# Editing a minibinder against a Ralstonia CBS domain protein

The target is a cystathionine-beta-synthase (CBS) domain harboring protein from Ralstonia.

Target sequence: MKVSDILHVKGNTLYTVAPETKLQVAVQTMAEYDIGSLVVMEYGELVGMLTFREIILVLARNNGKVDDGTTIRKVMDDHPLTCTPETEVNEVRRMMLERHARYLPVLDNRTLMGVISFYDVAKAVFEEQNFENKMLKAYIRDWPKEEASED

Starting minibinder: RRRSSDFSFEEIVRALIRLLRSSKSPEMKMELLELLKDFLRRVAGDPEVSRFLRDLKEEVKEFRRRQ

Backbone model:
Amino acid sequence: MKVSDILHVKGNTLYTVAPETKLQVAVQTMAEYDIGSLVVMEYGELVGMLTFREIILVLARNNGKVDDGTTIRKVMDDHPLTCTPETEVNEVRRMMLERHARYLPVLDNRTLMGVISFYDVAKAVFEEQNFENKMLKAYIRDWPKEEASED
Amino acid sequence: RRRSSDFSFEEIVRALIRLLRSSKSPEMKMELLELLKDFLRRVAGDPEVSRFLRDLKEEVKEFRRRQ
Repeated sequence: MKVSDILHVKGNTLYTVAPETKLQVAVQTMAEYDIGSLVVMEYGELVGMLTFREIILVLARNNGKVDDGTTIRKVMDDHPLTCTPETEVNEVRRMMLERHARYLPVLDNRTLMGVISFYDVAKAVFEEQNFENKMLKAYIRDWPKEEASED
Repeated sequence: RRRSSDFSFEEIVRALIRLLRSSKSPEMKMELLELLKDFLRRVAGDPEVSRFLRDLKEEVKEFRRRQ
């Protein structure tokens, strides 16, 4: 299973912001659209990523004291971990766990294709296992053995 | 001691509480809850956060009750 397979199922709704956007506006946008990440774009290029992690870190760093003028540029992850449409989903899972990243922008030759979340990965893996389980149950149903249970 | 940053802080916290209360994504709520618990542990005893700690703790209790 590849990242492109997840993007195909998930759809490509993409939320972006400019780096000079004020932090409180960005958080309100996240709440309004019920989303956990914003891709930060400047002149058509990805320049960063804003997630709950960055928001909580700035609150913790300053004991909750954040200036009105604080912009996304000051708090964003300016070198986010990324992947490609061809990246294997298990590699994405490994990257997310090792780097503590819950959201990865997907780039195809510098073009932003979407965002993959830890939830998207978990859902895709679960649904793949559920499909295999349904196929196994179909094979058992067609087999003449009834509940020859495990002892 | 009064700063304009207190204003932005309260707006950010209110937006996060709104997400925790009203989001339709259980996984995003759990992510946010985990991060907020870690934050609360780090800032425990800070008087500037005492008011919103009460509100935030209540939202966490409400969310756990609804599981």

All structures and outcomes here are computed predictions, with no experimental check.

## The binder's second helix

Round 1 changes E to K at position 31. Next to the starting design, the variant is predicted to bind worse. The edit reverses a charge on helix 2, but neither sequence settles into a reliable pose, so contacts cannot explain the difference. The starting design remains the incumbent, the best design so far.

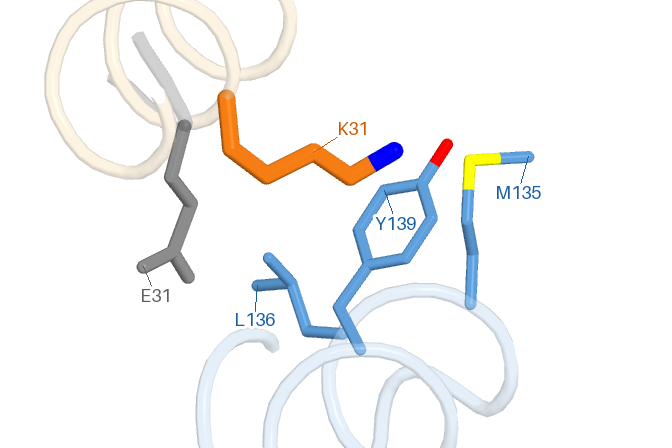
E to K at position 31 near target M135, L136 and Y139, with the old binder laid onto the new pose, the old side chain gray, the new one orange and target residues blue. In every panel, a dashed line is a polar contact in that particular model; the description keeps to bonds found in a majority of the models.

Round 2 changes F to L at position 39, and predicted affinity improves. The binder now has a credible pose, with its L39 against target I56, L59 and A60. Leucine may fit this aliphatic patch more easily than a bulky aromatic ring, though there is no dependable earlier pose for comparison. This variant becomes the incumbent.

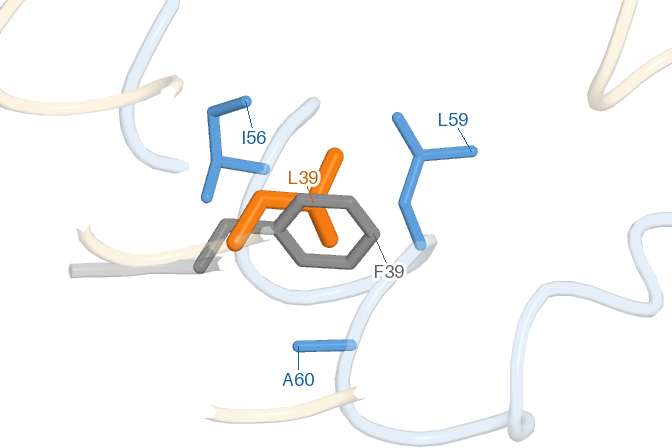
F to L at position 39, with target I56, L59 and A60.

## Position 8 and the target loop around V66

Round 3 changes S to N at position 8 and E to D at position 27. The pair leaves the modelled interaction about as strong as before. On binder helix 1, S8 rests against target V66 and D68 and hydrogen-bonds to the D68 backbone, whereas N8 bonds to the backbone of V66 and D67. On helix 2, D27 keeps the glutamate's contact with target Y119 and adds a salt bridge to target R102. Binder S4 and E11 also gain hydrogen bonds, but new polar contacts need not pay, since they replace bonds to water. Neither edit is kept.

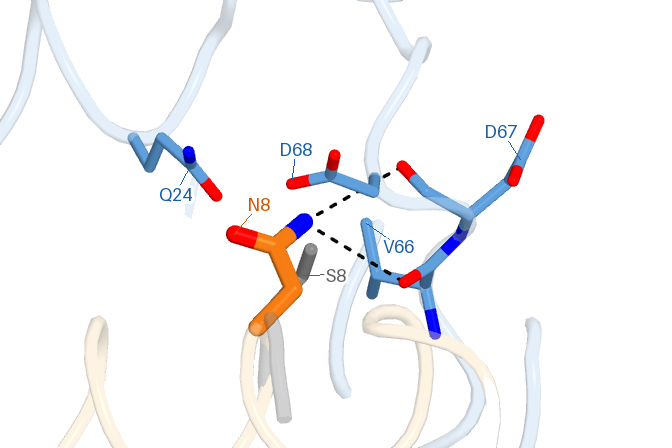
S to N at position 8, with target Q24, V66, D67 and D68.

Round 4 makes the S to N edit at position 8 alone. As a result, predicted affinity holds. Binder N8 again trades the backbone bond to target D68 for bonds to V66 and D67, and it also touches target Q24. Either small polar residue seems able to serve this loop, and the incumbent keeps serine.

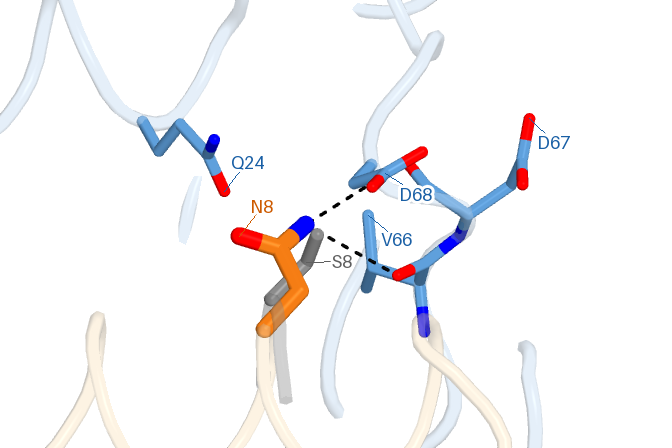
S to N at position 8 as a single edit, with target Q24, V66, D67 and D68.

## The face toward target F52, and the binder's N-terminal loop

Round 5 changes E to M at position 31. In the modelled complex, this is a strongly affinity-reducing edit. Binder E31 lies against target F52, R102 and Y103 and hydrogen-bonds to Y103, while the methionine variant has no reliable pose. Methionine, like lysine in round 1, lacks the carboxylate, which suggests that this site wants a hydrogen-bond acceptor and perhaps a negative charge near R102. E31 stays.

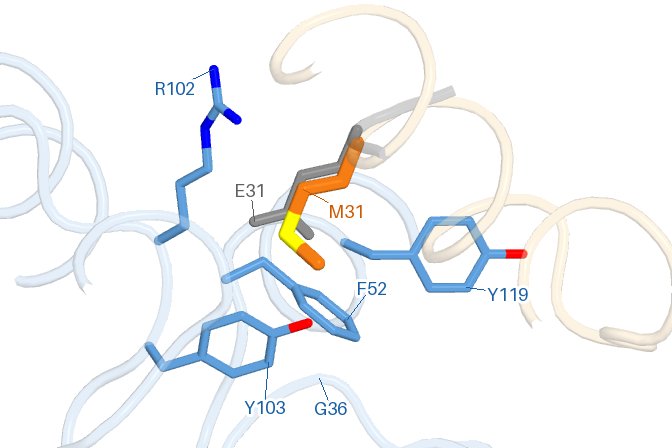
E to M at position 31, with target G36, F52, R102, Y103 and Y119.

Round 6 changes R to D at position 3, with essentially no effect on affinity expected. Neither residue makes lasting contact with the target from the binder's N-terminal loop, which may be why a charge reversal passes unnoticed. The edit is not kept.

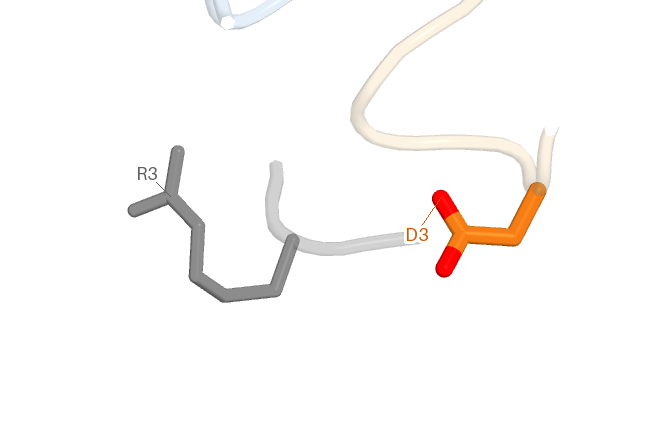
R to D at position 3, with the old binder laid onto the new pose and no target residue close enough to draw.

Round 7 changes L to N at position 32. Compared with the incumbent, the variant is predicted to bind far worse. Binder L32 sits against target F52, and with asparagine the pose becomes uncertain. A polar amide is probably a poor cover for an aromatic ring, and it also favors a helix less than leucine does. L32 stays.

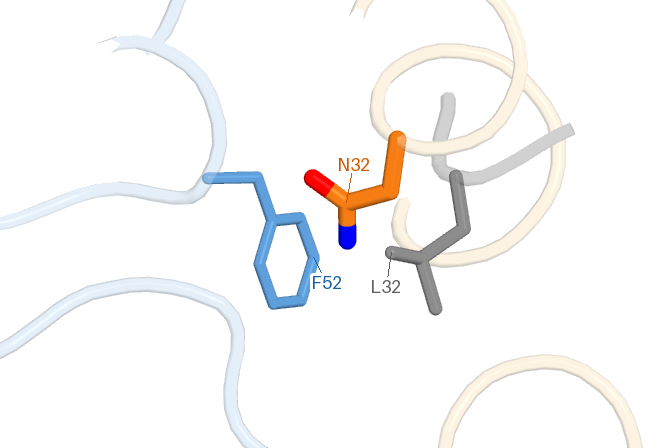
L to N at position 32, with the variant laid onto the earlier design's pose beside target F52.

Round 8 changes L to G at position 35, and predicted affinity worsens sharply. Binder L35, one turn further along helix 2, bridges target F52 and I56. The glycine variant has no well-defined pose, plausibly because it both removes that hydrophobic bridge and loosens the helix. L35 stays.

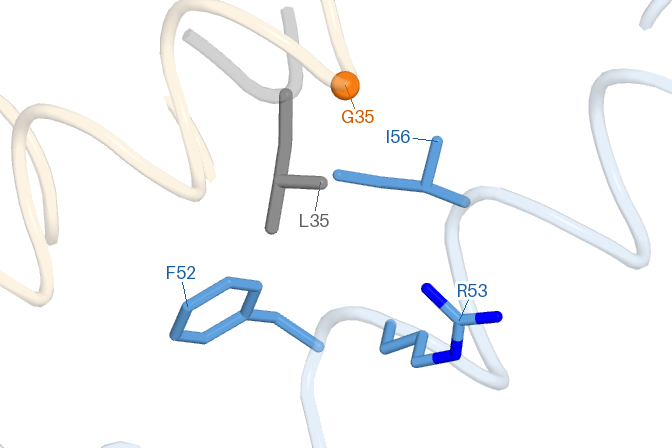
L to G at position 35, with target F52, R53 and I56.

Round 9 changes E to P at position 11 and M to I at position 28. Together they strengthen the modelled interaction. Binder E11 only grazes target Q24, while P11 settles against it, near the start of helix 1 where proline is more easily tolerated. Binder I28 meets the same target residues as methionine, D34, I35, G36 and F52, with a less flexible side chain. Elsewhere, binder S8 gains a main-chain hydrogen bond with target V66, binder E27 bonds to target S117, and binder I12 loses touch with target L59. Neither edit can be credited alone, and both enter the incumbent.

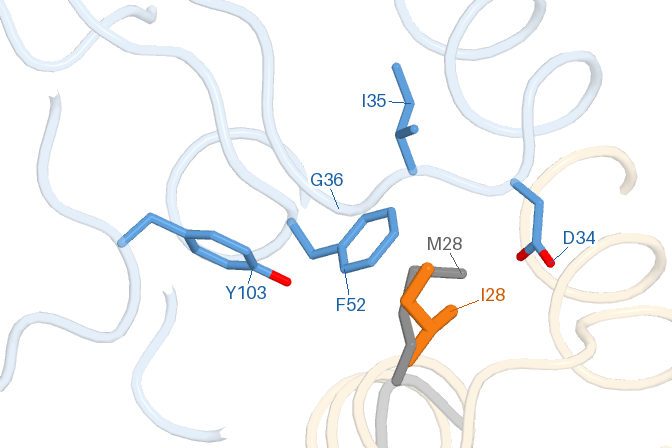
M to I at position 28, with target D34, I35, G36, F52 and Y103.

Round 10 changes S to P at position 5, and computed affinity holds. Neither residue keeps a steady hold on the target, so this part of the binder's loop appears to tolerate the stiffer backbone without profiting from it. Serine stays.

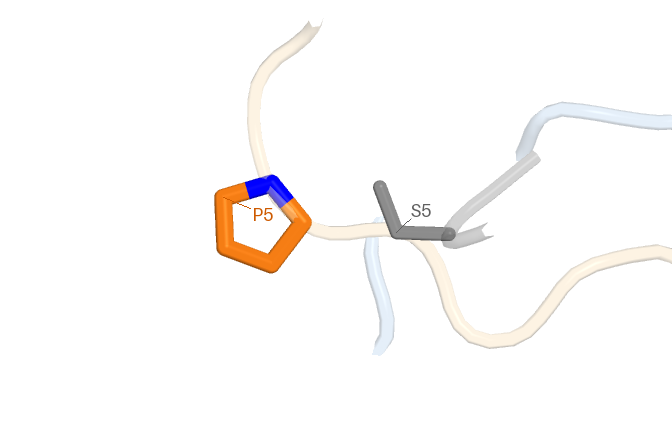
S to P at position 5, with the old binder laid onto the new pose and no target residue within drawing range.

## Helix 2 beside target I56

Round 11 changes L to N at position 39. For the modelled complex, this is an affinity-reducing edit. Binder L39 covers target I56, L59 and A60, but N39 reaches only I56. The pose shifts, bringing binder M30 onto target M135 and taking binder V43 off target N63. Read with round 2, this suggests that the patch wants a medium-sized aliphatic residue over either an aromatic or a polar one. L39 stays.

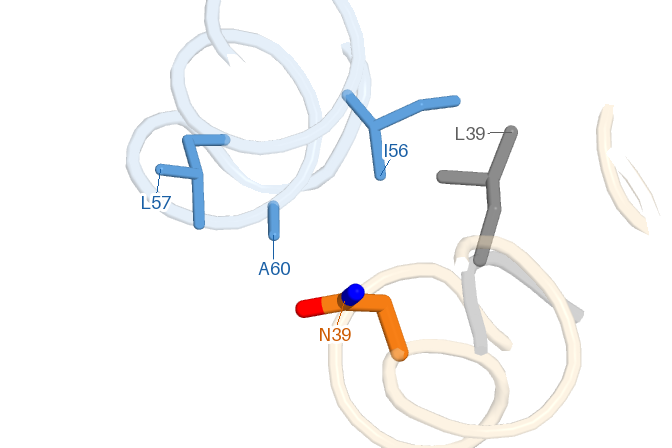
L to N at position 39, with the old binder laid onto the new pose near target I56, L57 and A60.

Round 12 changes L to I at position 36, and the expected effect on affinity is beneficial. Binder L36 only brushes target I56, and I36 has no consistent target contact in this variant, so direct packing does not explain the gain. Elsewhere, binder I12 regains target L59, and binder D6 forms a main-chain hydrogen bond with target D68, although this brings two negative charges close. Binder L16 loses target V27 and F52, and binder I28 loses target D34. The branched side chain may subtly change how the helices sit. This variant becomes the incumbent.

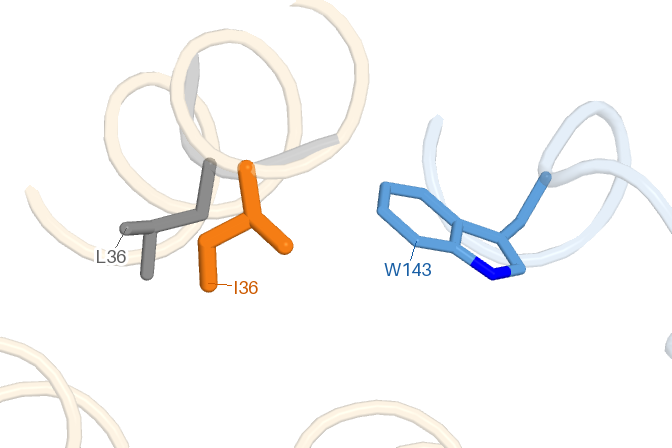
L to I at position 36, with the old binder laid onto the new pose near target W143.

## Helix 1 and the loop before it

Round 13 changes R to L at position 3. Next to the incumbent, the variant is predicted to bind worse. Neither residue engages the target steadily, and the changes elsewhere are gains: binder S8 bonds to the backbone of target D68, and binder E31 touches target R102. The contacts do not account for the loss. Since aspartate was tolerated earlier, this exposed position may simply prefer a polar residue. R3 stays.

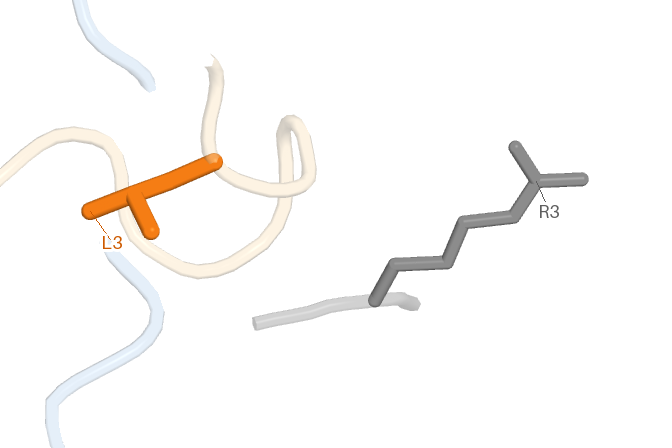
R to L at position 3, with the old binder laid onto the new pose and no target residue near enough to show.

Round 14 changes I to L at position 12, and predicted affinity falls steeply. Binder I12 nests among target L23, Q24, V27 and L59, while leucine keeps only L23 and V27. Binder A15 also leaves target V27, and binder D6 loses its main-chain bond to target D68. New contacts from binder L16, E34 and K37 do not compensate. The two side chains have the same atoms, so this site probably depends on isoleucine branching close to the backbone. I12 stays.

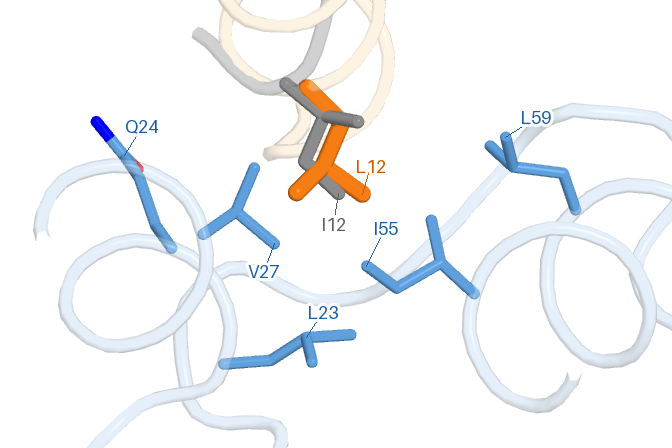
I to L at position 12, with target L23, Q24, V27, I55 and L59.

Round 15 changes A to T at position 15, which weakens the modelled interaction. Binder A15 lies against target V27 and Q28. Threonine keeps V27 and hydrogen-bonds to Q28, and binder L16 gains target F52, but binder D6 and F7 lose their holds on target D68 and K65. The larger side chain may nudge helix 1 enough to disturb the loop before it. A15 stays.

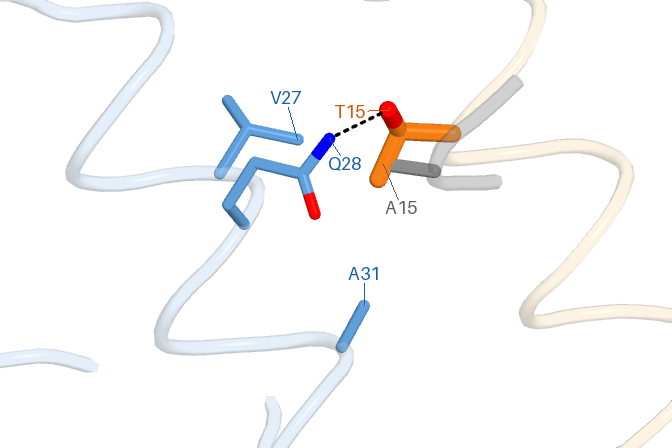
A to T at position 15, with target V27, Q28 and A31.

Round 16 changes R to N at position 2, and predicted affinity increases. Binder R2 forms a salt bridge with target D67, whereas N2 makes no persistent contact. The contacts leave the gain unexplained, though a salt bridge from a flexible terminus is often worth little. The edit joins the incumbent.

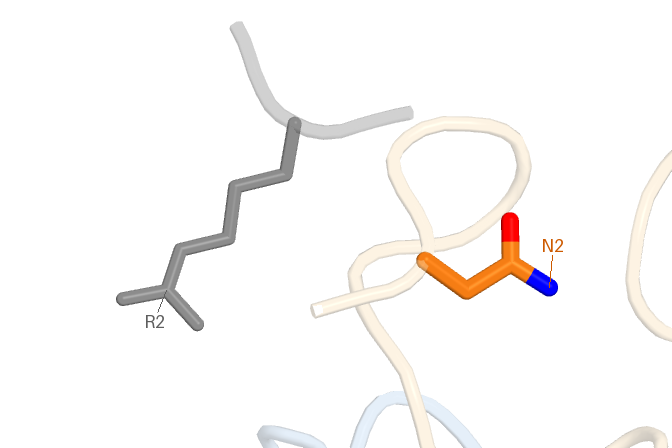
R to N at position 2, with the old binder laid onto the new pose and no target residue close enough to appear.

Round 17 changes R to L at position 3 and S to P at position 5. In the modelled complex, the pair greatly reduces affinity. Binder position 3 stays clear of the target, and position 5 only skims target D68 with either residue. Farther off, binder D38 loses target I56, which hardly explains so large a drop. On earlier incumbents the leucine alone was unfavorable and the proline neutral, but neither was tried alone on this one, so the loss cannot be apportioned. Neither edit is kept.

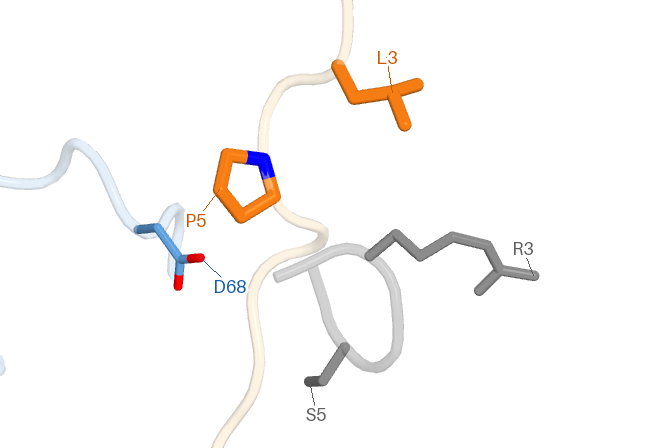
R to L at position 3 and S to P at position 5, with the old binder laid onto the new pose near target D68.

## The whole interface

The best design is the incumbent from round 16, carrying N2, P11, I28, I36 and L39. It has a confidently modelled interface and is predicted to bind far better than the starting design.

Final minibinder: RNRSSDFSFEPIVRALIRLLRSSKSPEIKMELLELIKDLLRRVAGDPEVSRFLRDLKEEVKEFRRRQ

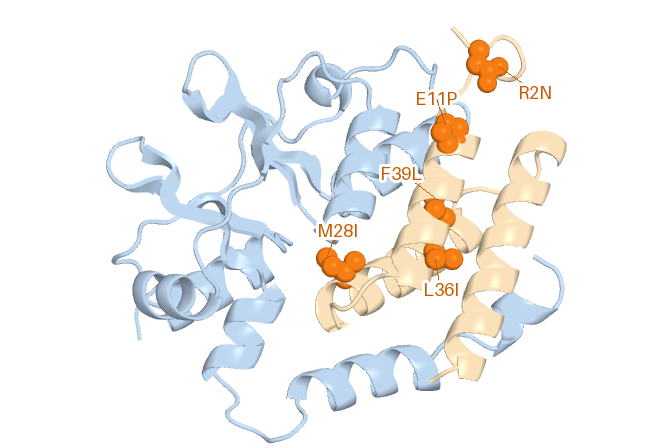
The final complex, with the target pale blue, the binder pale orange and the side chains that differ from the start as orange spheres.

The predictions favor a hydrophobic stripe on binder helix 2, with L32 and L35 over target F52 and I56, and L39 on target I56 and L59. Beside it they favor glutamate at binder position 31, hydrogen-bonded to target Y103. On helix 1 they favor isoleucine at 12, among target L23, Q24, V27 and L59, and a small alanine at 15. Binder position 8 accepts serine or asparagine against the target loop around V66, and P11 and I28 are supported only as a pair.

Isoleucine is preferred at binder position 36. In the final model it joins binder L33, K37, V60 and R64 around target W143, although those neighbors were never varied. At position 2, asparagine is preferred to arginine despite the lost salt bridge.

The binder edits that the predictions disfavor are asparagine at 32 or 39, glycine at 35, phenylalanine at 39, lysine or methionine at 31, leucine at 3 or 12, and threonine at 15. Overall, they favor closely fitting aliphatic side chains around a well-placed glutamate, and give little reward for simply adding polar contacts.